The target is 50S ribosomal protein L7/L12 from Candidatus Andersenbacteria, or possibly one domain of it. Its site combines helix, strand and loop, with hydrophobic side chains lying among charged ones. The binder is a nanobody, numbered sequentially rather than by an antibody scheme. All structures and binding effects here are inferred by computation, not observed.

Target sequence: MAIDSRTFALIKQRLDEAERNIQFVRQTLDDNKEGESGGIELPETAAALEGERVVEGVFSGQNMIGNDGEEYPVPPNYASKSKLVEGDVLKLTIGTDGSFLYKQISPVERRRVVGTLVVDEDGAFGVKTPEKTFKLLLASVTFYRAQEGDEMTILLPVNGDAQWGAVENVIHH

Starting nanobody: QVQLQESGGGLVQAGGSLRLSCAASGSISINTTMGWYRQAPGKQREFVAISEGDYTMYAGSVKGRFTISRDNAKNTVYLQMNSLEPEDTAVYYCNVKRRGDDYWGQGTQVTVSA

This is the structural model for those sequences.
């Protein structure tokens, strides 16, 4: 016997909820660096659950600038592992429990540049390149276990005057 | 909220050793980034060392002489400073980085006499 259309819809709804919960757990674990990221790309969440709020915005190198004009903190581990680049469009889902779930929905075109990890006088981490020194998230340095002087490949937006680089690869010495 | 209290500073002769401690209040996980920075009179604050899990990184000027360690059960990070030089004279600050926020201690004075 075929599943009727109402039962099929309920099953799909339950699957969507399960996927949403899995995404939340994975992102939460990544924020605390205690879990292994699975390496399996999760399906796109279809819609916000009841009581949730959705904000879209643009990644600024550390945070998302929402289309509502507000600034939202992006978890550094998520930004590092997802290799977010300035200008990437993000979707933020804010749960009724106050949880934040980010998803990249429209990445900008990237270019690659090679440089050397440096630490400036203020203790900020950057990649020195012939063009300039780009800022790095500390989470990228610690994720790749980089040391000062290591070579790095960073991703930048093809266009624009970026200040932040997303680490793609590190060559340890 | 994270509150930090450094201790262990003092006066020491060149070639001597000191161990700094930084006790953190509040909930910190083993993967929280903790570190040490220092500021000499008339100079900008500079990086000394960081620890995150089993990862460590040191400023070139202290590598091989200083060792960062932590006791996660006590929420405490340490800086063992060996072979101290007069150039190491500074106020040493403990730092905790958590989800993009920085937390700083009051600092502890280290003075290395010739």
């Amino acid at each position: 016997m075929a599943i009727d259309s109402r039962t099929f819809a309920l099953i799909k709804q339950r699957l969507d909820e399960a996927e949403r919960n899995i995404q939340f757990v994975r992102q939460t674990l990544d924020d605390n660096k205690e879990g292994e990221s699975g390496g399996i790309e999760l399906p796109e969440t279809a819609a916000a659950l009841e009581g949730e709020r959705v904000v879209e915005g643009v990644f600024s190198g550390q945070n998302m600038i929402g289309n509502d004009g507000e600034e939202y903190p992006v978890p550094p581990n998520y930004a590092s592992k997802s290799k977010l680049v300035e200008g990437d469009v993000l979707k933020l889902t804010i749960g009724t429990d106050g949880s934040f779930l980010y998803k990249q929905i429209s990445p900008v075109e990237r270019r690659r540049v090679v440089g050397t990890l440096v630490v400036d006088e203020d203790g900020a981490f950057g990649v020195k390149t012939p063009e300039k020194t780009f800022k790095l998230l500390l989470a990228s340095v610690t994720f790749y276990r980089a040391q000062e002087g290591d070579e790095m490949t960073i991703l930048l937006p093809v266009n624009g005057d970026a200040q932040w680089g997303a680490v793609e690869n590190v060559i340890h010495h | 909220q994270v509150q930090l209290q450094e201790s262990g500073g003092g006066l020491v002769q060149a070639g001597g050793s000191l161990r700094l401690s930084c006790a953190a209040s509040g909930s910190i996980s083993i993967n929280t980034t903790m570190g040490w920075y220092r500021q000499a009179p008339g100079k900008q604050r500079e990086f000394v060392a960081i620890s995150e899990g089993d990862y460590t990184m040191y400023a070139g000027s202290v590598k091989g002489r200083f060792t960062i360690s932590r006791d996660n059960a006590k929420n405490t990070v340490y800086l063992q400073m060996n072979s101290l030089e007069p150039e190491d004279t500074a106020v040493y600050y403990c730092n905790v980085k958590r989800r993009g926020d920085d937390y700083w201690g009051q600092g502890t004075q280290v003075t290395v006499s010739a």

Initially, binder CDR2 makes most of the contacts, reaching target Lys33, Phe125, Thr142 and Arg145 through Glu148. Changes are always to the binder, and each mutant is built on and compared with the best design so far, called the reference.

The Thr33 to Arg mutant, changed in CDR1, is predicted to bind the target more avidly than the reference. Threonine rests against target Leu138, whereas the longer arginine lies against Phe125 and hydrogen-bonds to the Gly123 backbone. The nanobody shifts, its framework Gln44 and Arg45 gaining hydrogen bonds to target Glu121 while its Glu52 leaves Thr142. The new anchoring probably outweighs that loss, and Arg33 is kept.

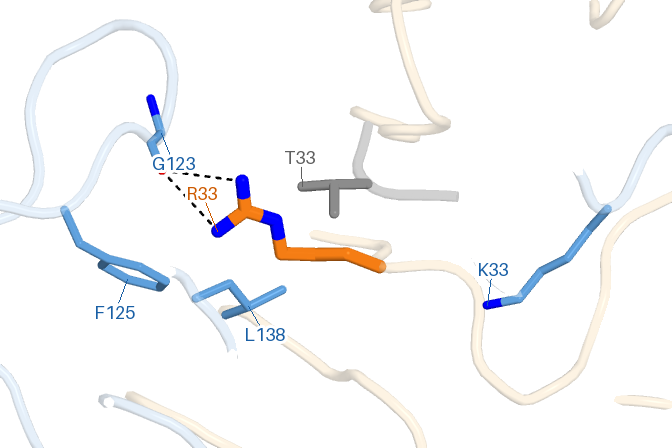
Thr33 to Arg, with the old side chain gray, the new one orange, and target Lys33, Gly123, Phe125 and Leu138 blue. Dashes in these pictures mark polar contacts in a single prediction; some don't hold up in repeat predictions, and the text doesn't count them.

With Thr32 to Gln in CDR1 and Thr56 to Ala in CDR2, the predicted grip is about the same. Position 32 has no lasting contact either way, and position 56 bonds to target Gln147 through its backbone, which alanine preserves despite a shift in pose. The reference stands.

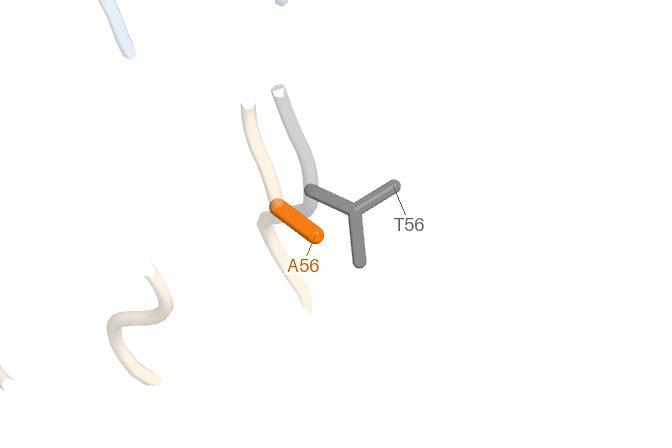
Thr56 to Ala, with no target residue near enough to draw.

According to the prediction, Tyr55 to Thr in CDR2 with Arg98 to Asn in CDR3 makes the binder far worse at holding the target. No reliable pose emerges. Arg98 has no regular partner, but Tyr55 covers target Val141, Thr142 and Arg145 and bonds to the Ala146 backbone. Threonine may be too small for that surface, although the changes are not separated.

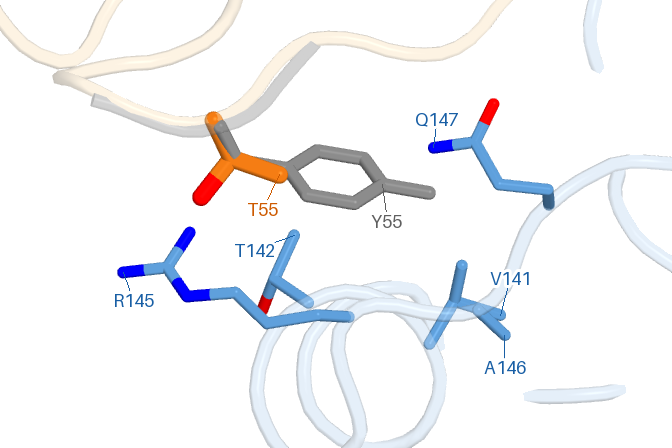
Tyr55 to Thr, overlaid on the reference pose, with target Val141, Thr142 and Arg145 to Gln147.

The mutant combining Ser27 to Thr in CDR1 and Arg99 to Leu in CDR3 is expected to bind far less avidly. Its placement is uncertain, and since neither original residue steadily touches the target, the contacts offer no explanation.

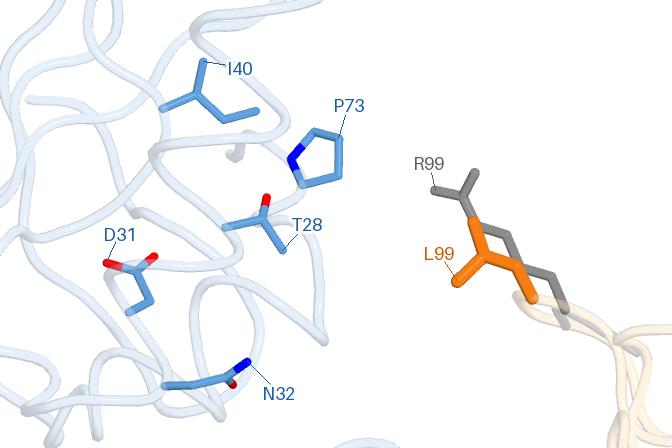
Arg99 to Leu, with target Thr28, Asp31, Asn32, Ile40 and Pro73.

With Gly53 to Glu in CDR2, the modelled grip is worse. The glycine has no persistent contact to lose, yet the mutant finds no dependable pose, and the cause is unclear.

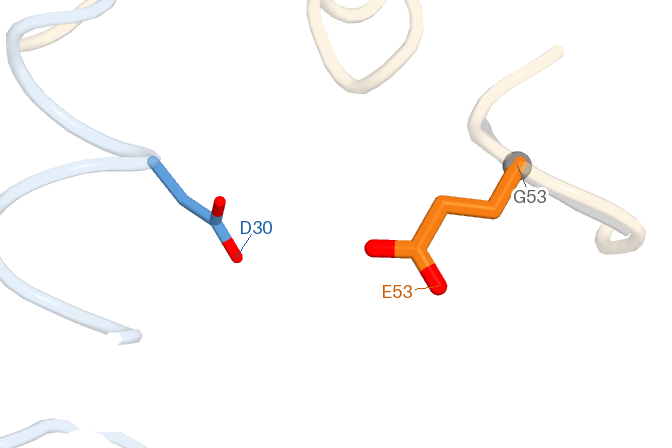
Gly53 to Glu, overlaid on the reference pose, with target Asp30.

Tyr58 to Phe in CDR2 with Arg99 to Tyr is predicted to make the binder worse at holding the target. Tyr58 bonds to target Gln147 through its backbone, which phenylalanine should also allow, and Arg99 has no steady partner. Neither accounts for the poorly defined pose.

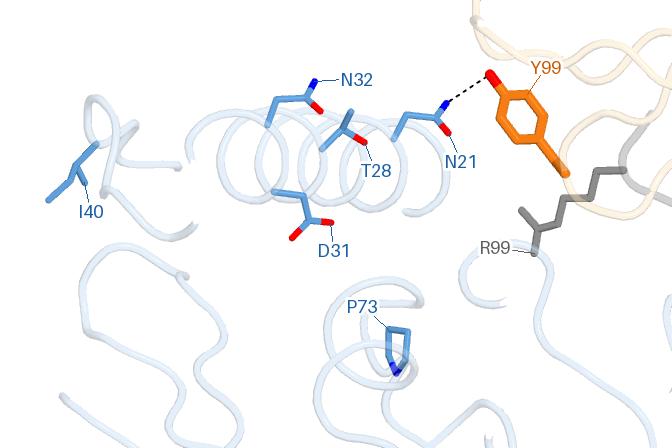
Arg99 to Tyr, with target Asn21, Thr28, Asp31, Asn32, Ile40 and Pro73.

The Tyr55 to Phe, Arg99 to Asp mutant is predicted to bind more avidly. Phenylalanine gives up the bond to target Ala146 but still covers Val141, Thr142 and Arg145, suggesting that the ring matters more than the hydroxyl. Asp99 only grazes target Ser5, and the pose moves, bringing binder Asp102 near the like-charged target Asp122. The gain cannot be assigned to either change, and both enter the reference.

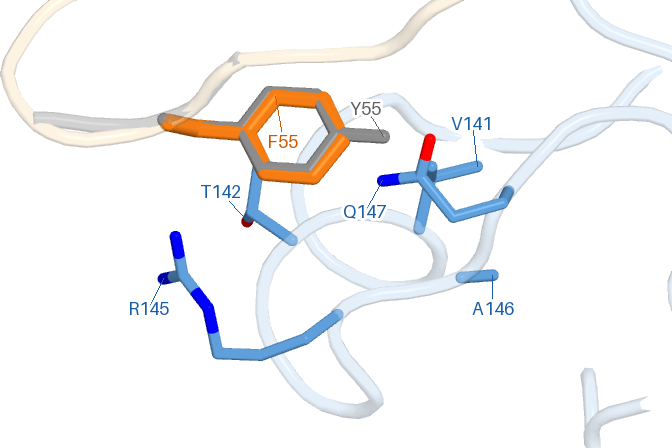
Tyr55 to Phe, with the old binder overlaid on the new pose, beside target Val141, Thr142 and Arg145 to Gln147.

With Asp99 to Tyr, the computed grip is worse. The faint contact with target Ser5 disappears, tyrosine finds no replacement, and the pose shifts. So small a contact explains little, but the loss of negative charge may contribute.

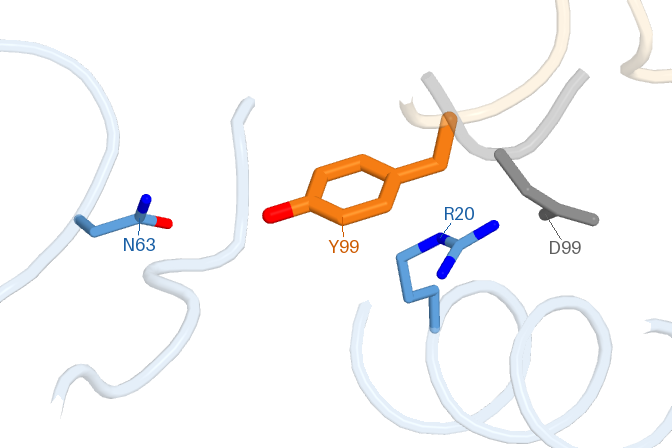
Asp99 to Tyr, with the old binder overlaid on the new pose, beside target Arg20 and Asn63.

According to the prediction, Phe55 to Leu with Arg98 to Thr leaves the binder far worse at holding the target. It no longer docks consistently. Leucine may cover target Val141, Thr142 and Arg145 less well than a flat ring. However, both mutants lacking that ring also lack Arg98, which could matter without touching the target.

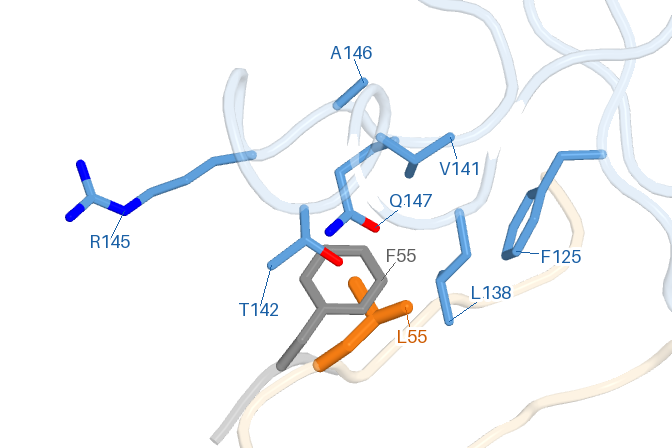
Phe55 to Leu, with target Phe125, Leu138, Val141, Thr142 and Arg145 to Gln147.

The mutant carrying Ser27 to His and, in CDR2, Asp54 to Leu is expected to bind far less avidly. Its pose is unresolved. Ser27 has no stable contact, whereas Asp54 forms a salt bridge with target Arg145 that leucine cannot make, so position 54 is the likelier cause.

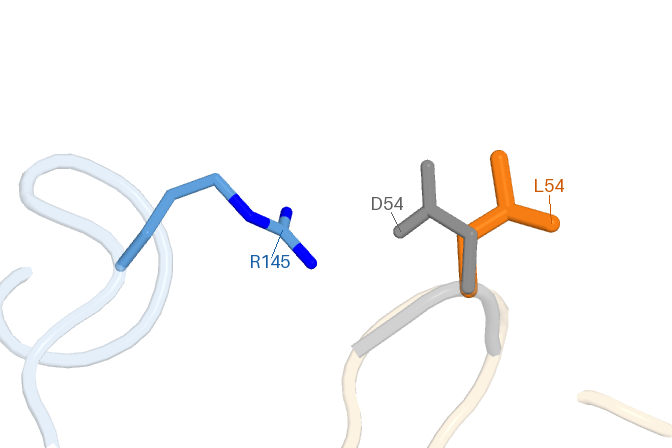
Asp54 to Leu, overlaid on the reference pose, with target Arg145.

With Thr56 to Glu and Tyr58 to Trp, the expected grip is about the same. Both positions keep their backbone bonds to target Gln147, which presumably explains their tolerance. Binder Asp102 moves away from target Asp122 without evident benefit, and the reference is unchanged.

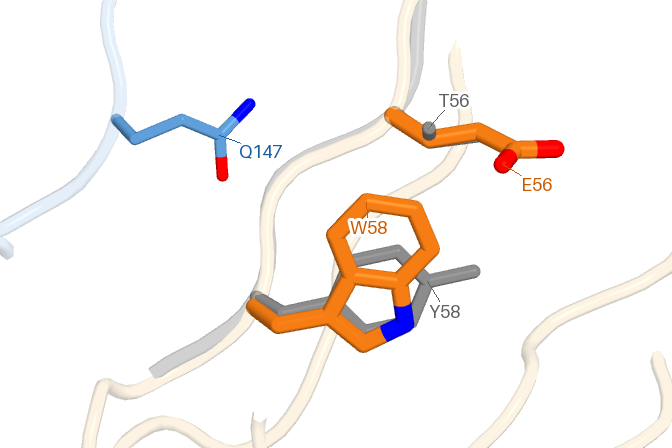
Thr56 to Glu and Tyr58 to Trp, with target Gln147.

Asp54 to Tyr is predicted to make the binder far worse at holding the target. The carboxylate that pairs with target Arg145 is gone, and no convincing pose remains. This isolated change supports the inference that the salt bridge is important.

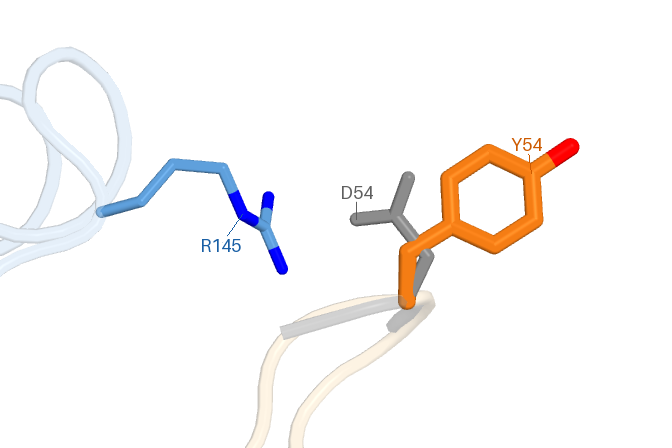
Asp54 to Tyr, overlaid on the reference pose, with target Arg145.

The mutant with Phe55 to Tyr and, in CDR3, Asp102 to Glu is predicted to bind far less avidly. It cannot be placed reliably. Tyrosine has already fitted against target Val141, Thr142 and Arg145, so suspicion falls on Glu102, which might carry its negative charge closer to target Asp122. Neither change is tested alone.

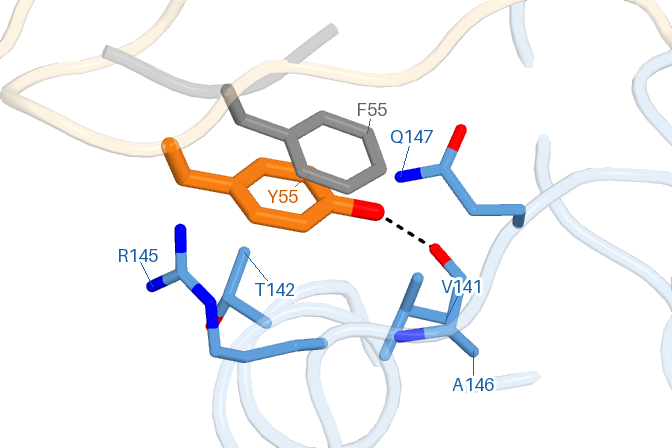
Phe55 to Tyr, with target Val141, Thr142 and Arg145 to Gln147.

With Thr56 to Glu and, in CDR3, Lys97 to Tyr, the modelled grip is far worse. The binding geometry becomes uncertain. Lys97 bonds to the backbone of target Asp122 and rests against Gly123, and a rigid, neutral ring may suit this acidic loop poorly. Because Glu56 was tolerated earlier, Tyr97 is the more plausible cause.

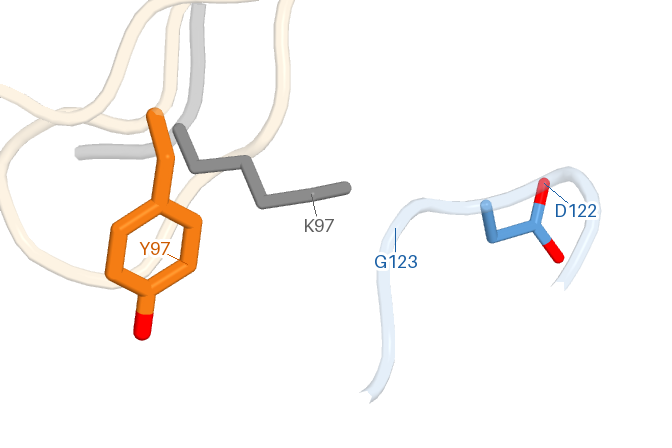
Lys97 to Tyr, overlaid on the reference pose, with target Asp122 and Gly123.

According to the prediction, Glu52 to Val in CDR2 with Lys97 to Arg makes the binder better at holding the target. By now Glu52 merely leans on target Leu138, a hydrophobic contact that valine retains without a charge. Arginine preserves the lysine's contacts with target Asp122 and Gly123, and binder Asp102 is no longer close to Asp122. Either change could help, and both are carried forward.

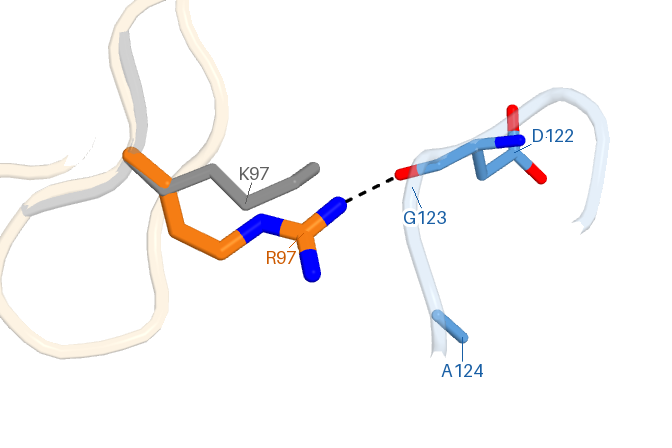
Lys97 to Arg, with the old binder overlaid on the new pose, beside target Asp122, Gly123 and Ala124.

The Gly53 to Glu, Thr56 to Glu mutant is expected to bind more avidly. Glu53 makes no lasting contact, and Glu56 keeps the backbone bond to target Gln147. The new contacts arise in CDR3, where Gly100 forms a backbone hydrogen bond to target Asp30 and Asp99 approaches the same acid. Glu53 alone was unfavorable in an earlier reference, so the benefit seems indirect and dependent on context. Both changes are kept.

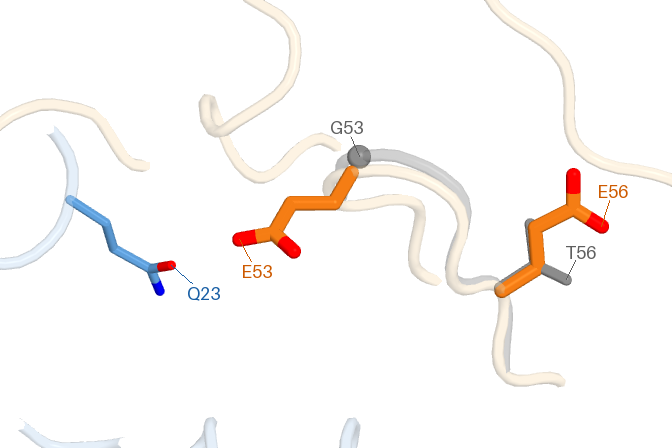
Gly53 to Glu and Thr56 to Glu, with the old binder overlaid on the new pose, beside target Gln23.

This design is the best overall, carrying Arg33, Val52, Glu53, Phe55, Glu56, Arg97 and Asp99. It is predicted to bind far better than the starting nanobody, with moderate confidence in its interface.

Final nanobody: QVQLQESGGGLVQAGGSLRLSCAASGSISINTRMGWYRQAPGKQREFVAISVEDFEMYAGSVKGRFTISRDNAKNTVYLQMNSLEPEDTAVYYCNVRRDGDDYWGQGTQVTVSA

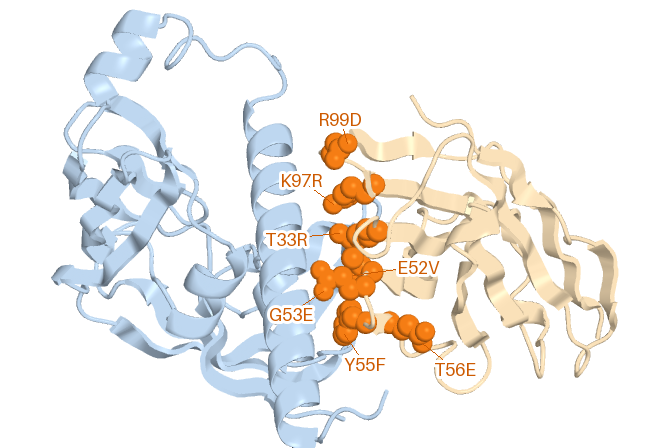
The final complex, with the target pale blue, the binder pale orange, and side chains that differ from the start as orange spheres.

The predictions favor a CDR2 with an acid at 54 for target Arg145 and an aromatic ring at 55 over Val141, Thr142 and Arg145. Binder positions 56 and 58 hold target Gln147 through their backbones and accept other side chains. Binder Val52 suits target Leu138, while Ile50 and Met57 lie against Phe125.

At target Glu121 to Gly123, the predictions favor long, basic side chains at binder positions 33 and 97, supported by framework Tyr37, Gln44 and Arg45. They also prefer aspartate to tyrosine at 99, which ultimately forms a salt bridge with target Arg26. The clearest thing to avoid is losing the acid at 54. Evidence from paired changes also argues against a nonaromatic residue at 55, replacing Arg98, tyrosine at 97 and glutamate at 102.